The target was bacterial NADH-quinone oxidoreductase subunit C.

Target sequence: MKHAITEDLLIKKVKDNFRHDIIETTVYKGEVTHLVDIKSLRAVCNFLKTDPDLRMNFLCDVLGVDYFRETPRFEVVYHFYSIQRKHRIRVKVRVAENEAVPSVTHLWPGADWPEREVYDMFGIVFEGHPNMKRIYLAHDWVGHPLRKDYPLRGYKDRYNPYGEEKPEEI

Starting minibinder sequence: SILKRFIRDSSIVTRNYKKVVRRTIRPGSKAIKENPGEEEILMSFLMEKLKRLKKIHKKLLKIIFKKYLKMYKDSLQ

Modelled complex:
């Protein structure tokens, strides 16, 4: 009973306000996921945080996924939780290669380092982030190691003279 | 060295993520004041994040080790 009411709320409230912006909604093991158009991501996230019934005040994580050979190539996954309402939601956005994703650091300061991690690992830029630079690897590191086409030995740079040459063309 | 720097930076990332979680669940937060006891759930999210970070750090360490082992061996000549 309580799970069904929570699922209906997380689906209905979002769809009633963003019907044309939601590409797909799925439910798996009681968890609601919305795949959102990238152009609407900022508005949907603001609604998730500020709506009194949704009230997503806690960002659990920001993750990247590489769907190598698909267009759009990348996906960013957001996990949200409401401390007050005791419910969670997953939001996904598909991102083209070289397309920027709106940063959500203005809504959740805790997105700061996860967004930098996704940038560092996948090369997805978060527009509006206050400090969009690598967090693990050196600033002059060539490539993004969690991309599926990242070579086994990495690319050539000043620390790795035996790495592969970086392609000049995208 | 690059390995020492990576280990240090990985620790800093972990520590900073813990700080972000603490700020979120601090008693001064209106949400926590009104919902005492949610710290366990928030800590479970932190633990899952730390597990994912450990997996990423292990993969990066392997890449860094392979990348720089050859260079280190050459410098010993």
């Amino acid at each position: 009973m309580k799970h069904a009411i929570t699922e209906d709320l997380l689906i209905k409230k979002v769809k009633d306000n963003f019907r044309h912006d939601i590409i797909e909604t799925t439910v798996y093991k009681g968890e609601v996921t919305h795949l959102v158009d990238i152009k609407s991501l900022r508005a949907v996230c603001n609604f998730l945080k500020t709506d009194p019934d949704l009230r997503m005040n806690f960002l659990c994580d920001v993750l990247g996924v590489d769907y190598f050979r698909e267009t759009p190539r990348f996906e960013v996954v957001y996990h949200f939780y409401s401390i007050q309402r005791k419910h969670r939601i997953r939001v996904k956005v598909r991102v083209a290669e070289n397309e920027a994703v709106p940063s959500v650091t203005h809504l959740w300061p805790g997105a700061d380092w996860p967004e930098r991690e996704v940038y560092d690992m996948f090369g997805i830029v978060f527009e509006g982030h206050p400090n969009m630079k690598r967090i693990y690897l050196a600033h002059d590191w060539v490539g993004h190691p969690l991309r599926k086409d990242y070579p086994l030995r990495g690319y050539k740079d000043r620390y790795n003279p035996y790495g592969e040459e970086k392609p000049e063309e995208i | 060295s690059i390995l020492k720097r990576f280990i240090r930076d990985s620790s800093i990332v972990t520590r900073n993520y813990k700080k972000v979680v603490r700020r979120t669940i601090r008693p001064g937060s209106k949400a926590i004041k009104e919902n005492p006891g949610e710290e366990e759930i928030l800590m479970s999210f932190l633990m899952e994040k730390l597990k994912r970070l450990k997996k990423i750090h292990k993969k990066l360490l392997k890449i860094i080790f392979k990348k720089y082992l050859k260079m280190y061996k050459d410098s010993l000549q």

All structures and binding outcomes described here were computed predictions, and none was checked by experiment.

The first candidate changed lysine 67 to threonine in the binder's second helix. Once this edit was made, the predicted interaction was weaker than in the parent, the best design so far, which here was the starting sequence. Lys67 had rested against the target's Trp141 and Asn160 and formed a salt bridge with its Asp157. The candidate could not be placed reliably on the target, but short, uncharged threonine presumably replaced neither the reach nor the charge of lysine. The edit was dropped.

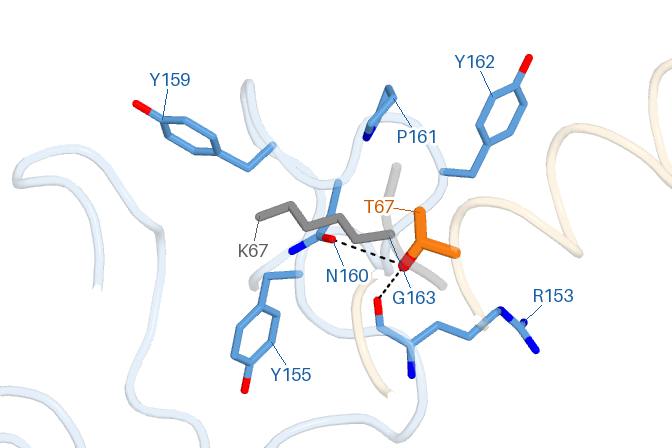
Lysine 67 to threonine, with the old side chain in gray, the new one in orange and target residues, including Tyr159, Asn160 and Tyr162, in blue. In every panel, a dashed line is a polar contact in that particular model; some don't hold up in repeat predictions, and the text doesn't count them.

In models of the complex, the valine 13 to methionine candidate bound less favorably than the parent. Val13, on the binder's first helix, had nestled against the target's Trp113, Ile135 and Tyr136. Methionine is also hydrophobic, but it is longer and more flexible. No dependable pose emerged, so a poorer fit in shape was only an inference. Valine stayed.

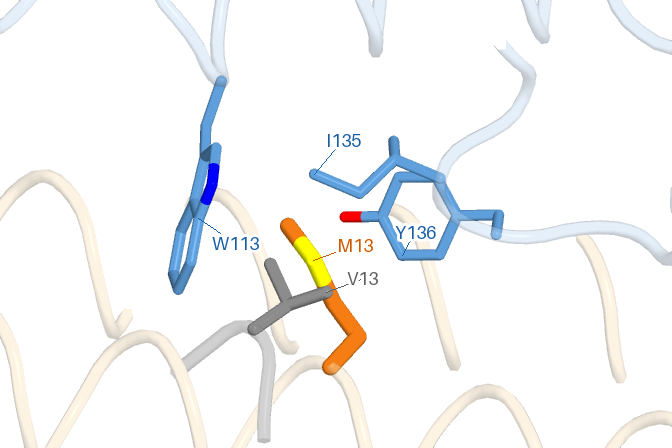
Valine 13 to methionine, beside the target's Trp113, Ile135 and Tyr136.

The valine 13 to leucine candidate was predicted to be a weaker binder than the parent. Its placement was too uncertain to show what became of the contacts with the target's Trp113, Ile135 and Tyr136. Leucine adds just one carbon and moves the branch point away from the backbone, which suggested that hydrophobic character alone was not enough here. The edit was not kept.

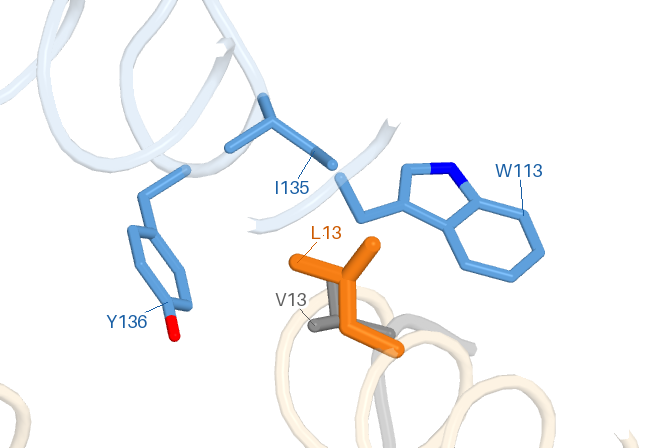
Valine 13 to leucine, beside the target's Trp113, Ile135 and Tyr136.

Changing valine 13 to tryptophan was expected to weaken the complex. The edit put a large, rigid ring system where a small side chain had met the target's Trp113, Ile135 and Tyr136. Crowding was a plausible cause, though there was no trustworthy structure to confirm it. The parent was unchanged.

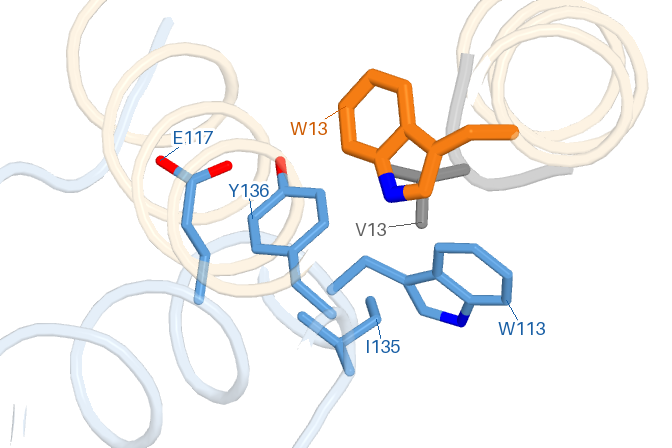
Valine 13 to tryptophan, laid onto the parent's pose, with the target's Trp113, Glu117, Ile135 and Tyr136.

Introducing valine 13 to alanine together with alanine 31 to serine decreased the predicted affinity. Ala31, farther along the binder's first helix, had only grazed the target's Ile83, while Val13 had been well engaged. The candidate gave no reliable pose, and the effects of the two edits could not be separated. Still, the results with both larger and smaller replacements were consistent with a site that suited valine's compact, branched shape in this parent. Neither edit was retained.

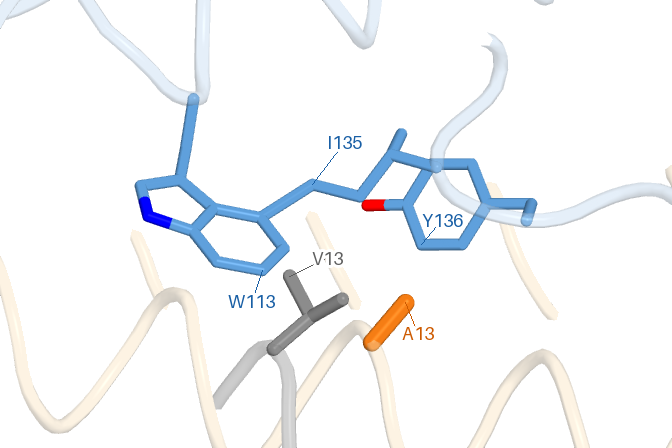
Valine 13 to alanine, beside the target's Trp113, Ile135 and Tyr136.

The binder was next changed by histidine 57 to leucine and aspartate 74 to glutamate, both in its second helix, with essentially no net effect on predicted binding. His57 had packed against the target's Tyr136 and hydrogen-bonded to it, and leucine kept only the packing. Asp74 had brushed the target's Tyr162, whereas glutamate found no lasting partner. Elsewhere, the binder's Leu53 and Ile56 gained contact with the target's Tyr136, and Ile56 also reached its Glu117, but the binder's Glu38 lost a hydrogen bond to the target's Tyr81. Gains and losses may have cancelled, and the parent stood.

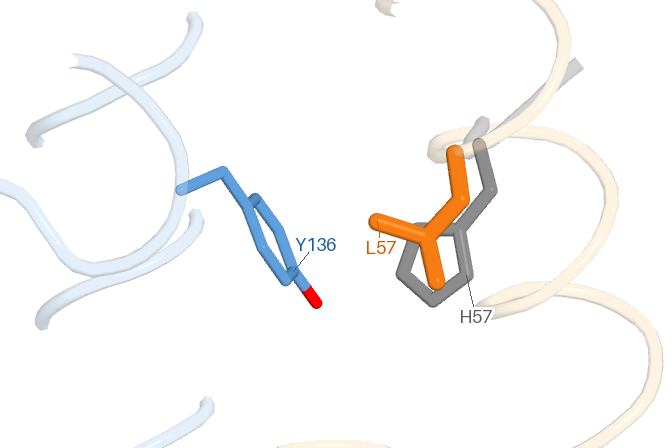
Histidine 57 to leucine, beside the target's Tyr136.

Once isoleucine 56 was changed to leucine, the predicted interaction was greatly strengthened. From the middle of the binder's second helix, Ile56 had touched only the target's Leu146. Leu56 kept that contact and also reached the target's Glu117, Met121 and Tyr136. The binder's Ile64 gained contact with the target's Leu137, although the binder's Glu38 lost its salt bridge to the target's Lys86. Leucine and isoleucine are the same size, so the benefit probably came from shape: branching farther from the backbone suits a helix and may have filled this largely hydrophobic patch better. This candidate became the parent.

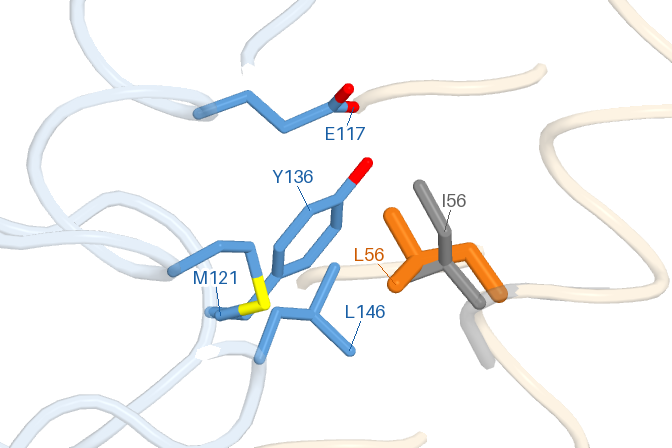
Isoleucine 56 to leucine, among the target's Glu117, Met121, Tyr136 and Leu146.

In the modelled complex, the leucine 60 to phenylalanine candidate bound far less favorably than the new parent. The binder's Leu60, one helical turn beyond Leu56, had lain against the target's Met121, Tyr136 and Pro145. Phenylalanine kept Met121 and Tyr136 but lost Pro145, and the binder shifted. On its first helix, Ser10 came away from the target's Tyr136, and Ile12 and Val13 from the target's Trp113. The ring seemed to fit only at the expense of the other helix's packing, and leucine was kept.

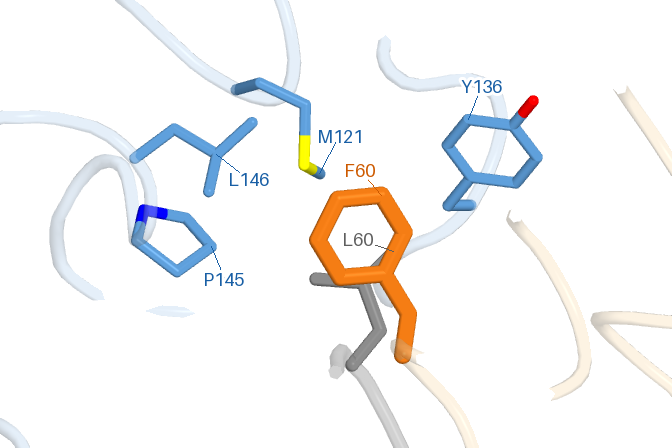
Leucine 60 to phenylalanine, among the target's Met121, Tyr136, Pro145 and Leu146.

The candidate combining phenylalanine 6 to tyrosine with glutamate 38 to aspartate was predicted to be a much weaker binder than the parent. Phe6, on the binder's first helix, had leaned on the target's Tyr136. Glu38, in the loop between the binder's helices, had hydrogen-bonded to the target's Tyr81 and touched its Ile83 and Lys86. An added hydroxyl may have been hard to accommodate, or the shorter acid may have fallen short of its partner. With paired edits and no credible pose, the cause remained open. Both were dropped.

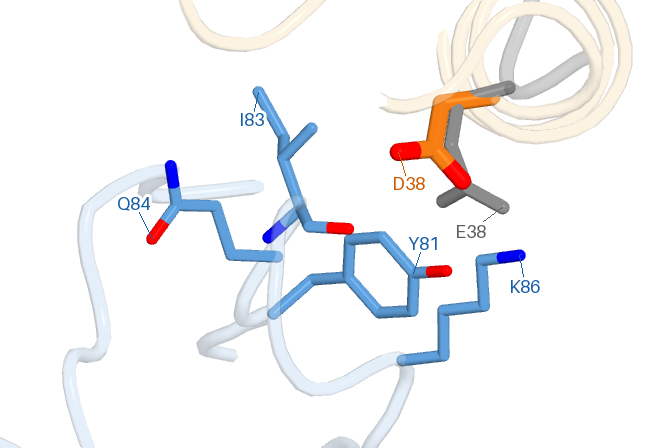
Glutamate 38 to aspartate, near the target's Tyr81, Ile83, Gln84 and Lys86.

Changing lysine 70 to glutamine was expected to weaken the complex. Lys70, toward the end of the binder's second helix, had rested on the target's Tyr162, while glutamine made no persistent contact with the target. Lysine's long chain can lie along an aromatic ring, and the shorter glutamine may have been unable to reach it in this pose. The parent kept lysine.

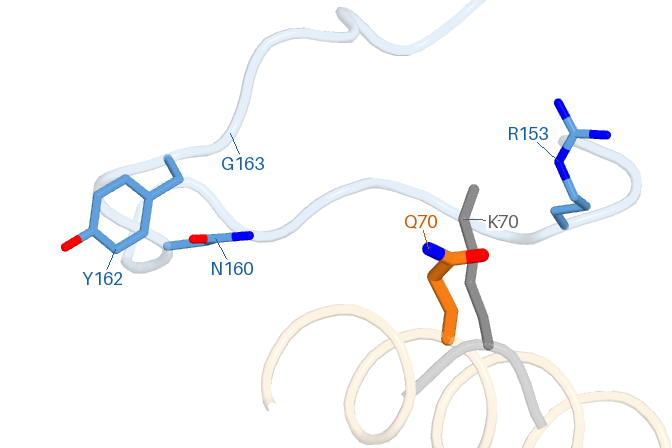
Lysine 70 to glutamine, near the target's Arg153, Asn160 and Tyr162.

Introducing phenylalanine 45 to isoleucine into the binder's second helix decreased the computed affinity. Phe45 had spanned the target's Phe58, Cys60 and Tyr81, all on strands. Isoleucine held on to Cys60 and Tyr81 but lost Phe58. The binder's Leu42 picked up the target's Tyr81, while the binder's Leu56 lost the target's Leu146. A broad aromatic ring appeared to cover this surface better than a smaller aliphatic group, and the edit was discarded.

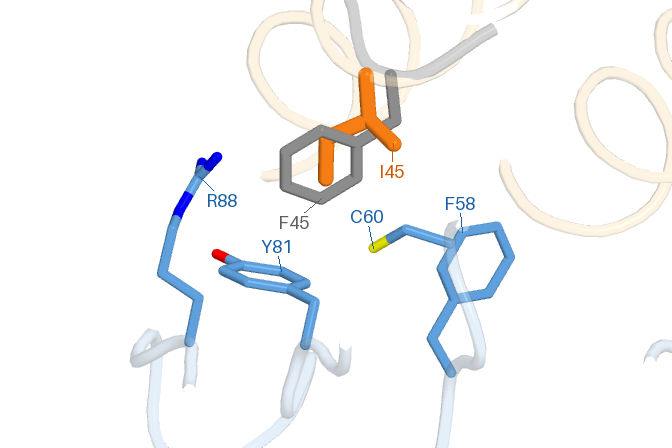
Phenylalanine 45 to isoleucine, against the target's Phe58, Cys60, Tyr81 and Arg88.

The binder was then changed by leucine 60 to tyrosine, and a severe impairment of predicted binding followed. Leucine had fitted against the target's Met121, Tyr136 and Pro145, but the tyrosine candidate could not be positioned with confidence. Since phenylalanine had also fared very poorly, aromatic bulk was a likelier explanation than the hydroxyl alone. Leucine again stayed.

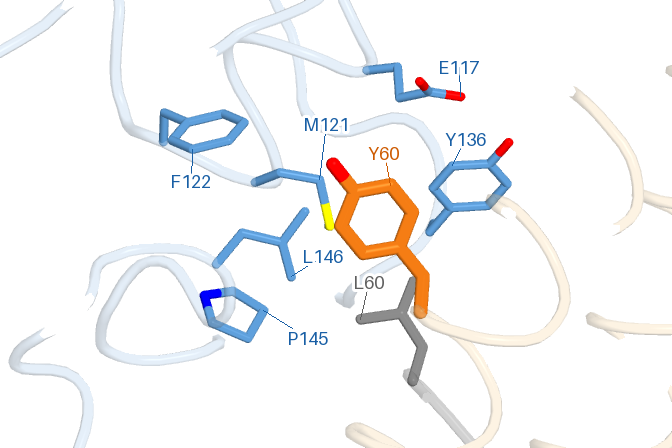
Leucine 60 to tyrosine, laid onto the parent's pose, with target residues including Met121, Phe122, Tyr136 and Pro145.

Once isoleucine 41 was changed to tryptophan, the predicted interaction was badly undermined. Ile41, near the start of the binder's second helix, had sat against the target's Tyr81. Tryptophan can pair well with another aromatic ring, but it may have lacked room here. No reliable pose was available to check this, and the parent was retained.

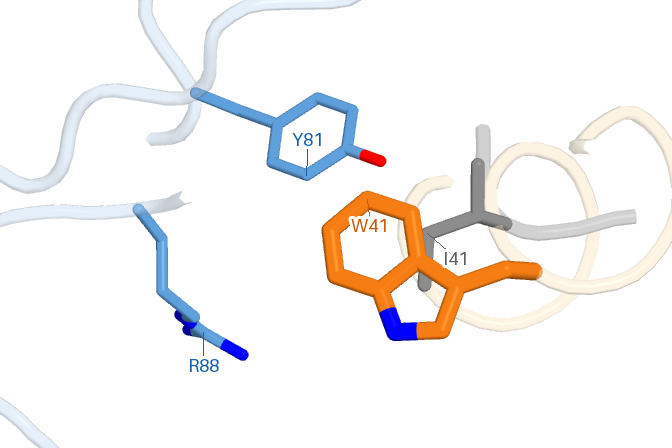
Isoleucine 41 to tryptophan, laid onto the parent's pose, with the target's Tyr81 and Arg88.

In models of the complex, the candidate carrying isoleucine 12 to tryptophan and histidine 57 to tryptophan bound more favorably than the parent. On the binder's first helix, Ile12 had touched the target's Trp113, whereas Trp12 lay against Leu137 and Ala138 in a target loop. The binder's Trp57 gave up histidine's hydrogen bond and packing with the target's Tyr136 and had no stable target contact of its own.

The binder also settled into a different pose. Its Asn16 now packed against the target's Tyr136 and hydrogen-bonded to that residue's backbone, and its Lys19 met the target's Trp113. In exchange, the binder's Phe6 and Ser10 left Tyr136, and its Val13 left Trp113. The gain may have come from this reseating of the first helix, but neither edit could be credited alone. Both were carried forward in the new parent.

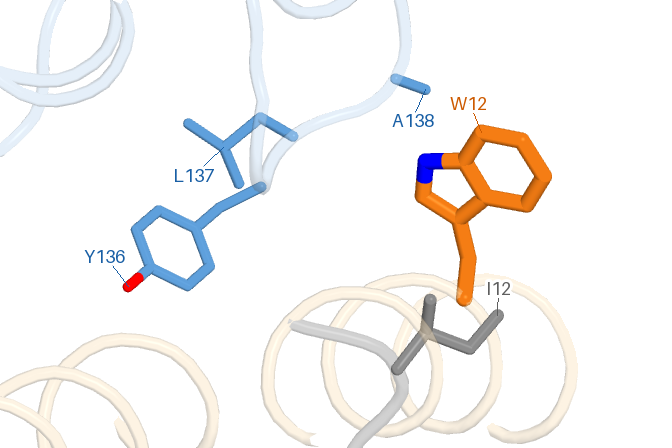
Isoleucine 12 to tryptophan, with the old binder laid onto the new pose, beside the target's Tyr136, Leu137 and Ala138.

The candidate pairing tryptophan 12 to isoleucine with isoleucine 41 to threonine was predicted to be a far weaker binder than the parent. The binder's residue 12 left the target's Leu137 and Ala138 and returned to its Trp113, and the pose moved again. The binder's Val13 regained the target's Trp113 and Ile135, and its Ile2 met the target's Tyr159, but its Asn16 lost the target's Tyr136 and its Lys19 lost Trp113. The binder's Thr41 still touched the target's Tyr81, though with a smaller, more polar side chain. This fitted the idea that Trp12 supported the reseated helix, but threonine could also have contributed to the loss. Neither edit was kept.

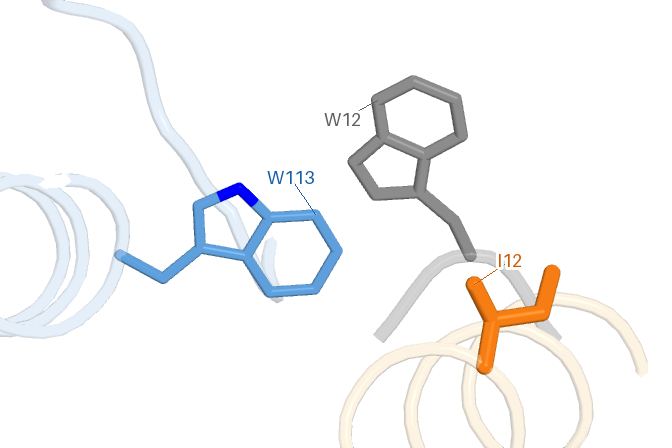
Tryptophan 12 to isoleucine, with the old binder laid onto the new pose, beside the target's Trp113.

Lysine 70 to glutamine, tried again on the current parent, was expected to leave the strength of the complex about unchanged. In this pose the binder's Lys70 lay against the target's Arg153 rather than its Tyr162, and glutamine preserved that contact. This probably explained why an edit that had earlier cost a contact was now tolerated. The parent remained as it was.

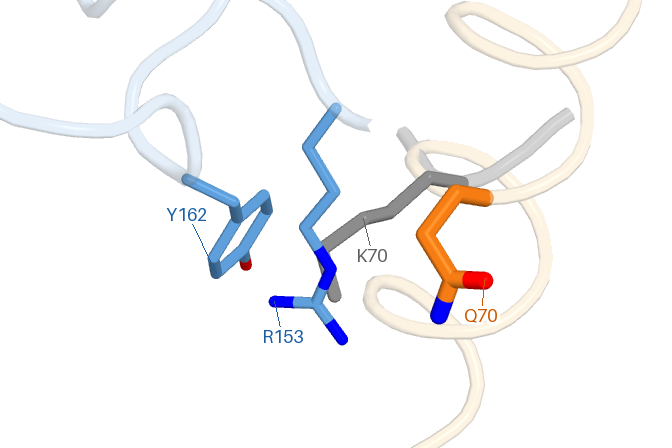
Lysine 70 to glutamine, near the target's Arg153 and Tyr162.

The best design overall carried isoleucine 12 to tryptophan, isoleucine 56 to leucine and histidine 57 to tryptophan. It was predicted to bind far better than the starting design, and its interface was modelled with confidence.

Final sequence: SILKRFIRDSSWVTRNYKKVVRRTIRPGSKAIKENPGEEEILMSFLMEKLKRLKKLWKKLLKIIFKKYLKMYKDSLQ

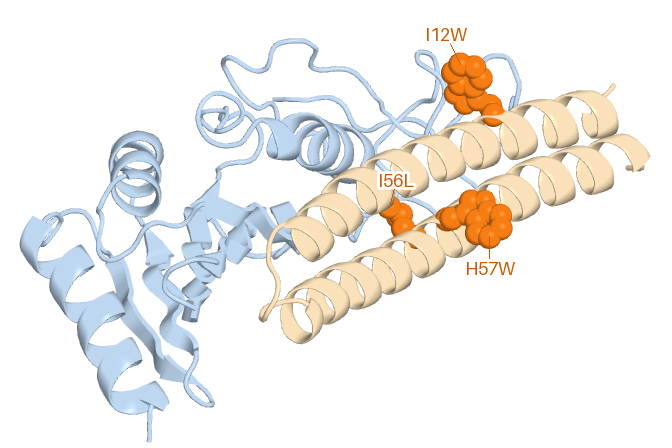
The whole final complex, with the target in pale blue, the binder in pale orange and the side chains that differ from the start as orange spheres.

Against this target, the predictions favored a binder with closely fitted aliphatic side chains at the center of its second helix. Leucine at binder positions 56 and 60 suited the patch around the target's Met121 and Tyr136, and Leu56 gave the only gain traceable to a single edit. Over the target's strands, they favored the binder's aromatic Phe45 across the target's Phe58, Cys60 and Tyr81, with a modest hydrophobic side chain such as isoleucine at binder position 41.

Long charged side chains flanked this packing. The binder's Lys67, paired with the target's Asp157, was preferred to threonine. The final model also had salt bridges from the binder's Glu38 to the target's Lys86 and from the binder's Lys49 and Arg52 to the target's Asp61, though these were never tested in isolation. On the binder's first helix, the favored arrangement came with Trp12 and Trp57 together: Trp12 covered the target's Leu137 and Ala138, and the binder's Asn16 hydrogen-bonded to the backbone of the same loop.

The predictions argued against aromatic rings at binder position 60, tryptophan at 41 and trading the ring at 45 for isoleucine. Other preferences should be rechecked whenever the pose moves: valine was favored at 13 in the starting pose but was no longer at the final interface, and lysine outperformed glutamine at 70 only while it faced the target's Tyr162.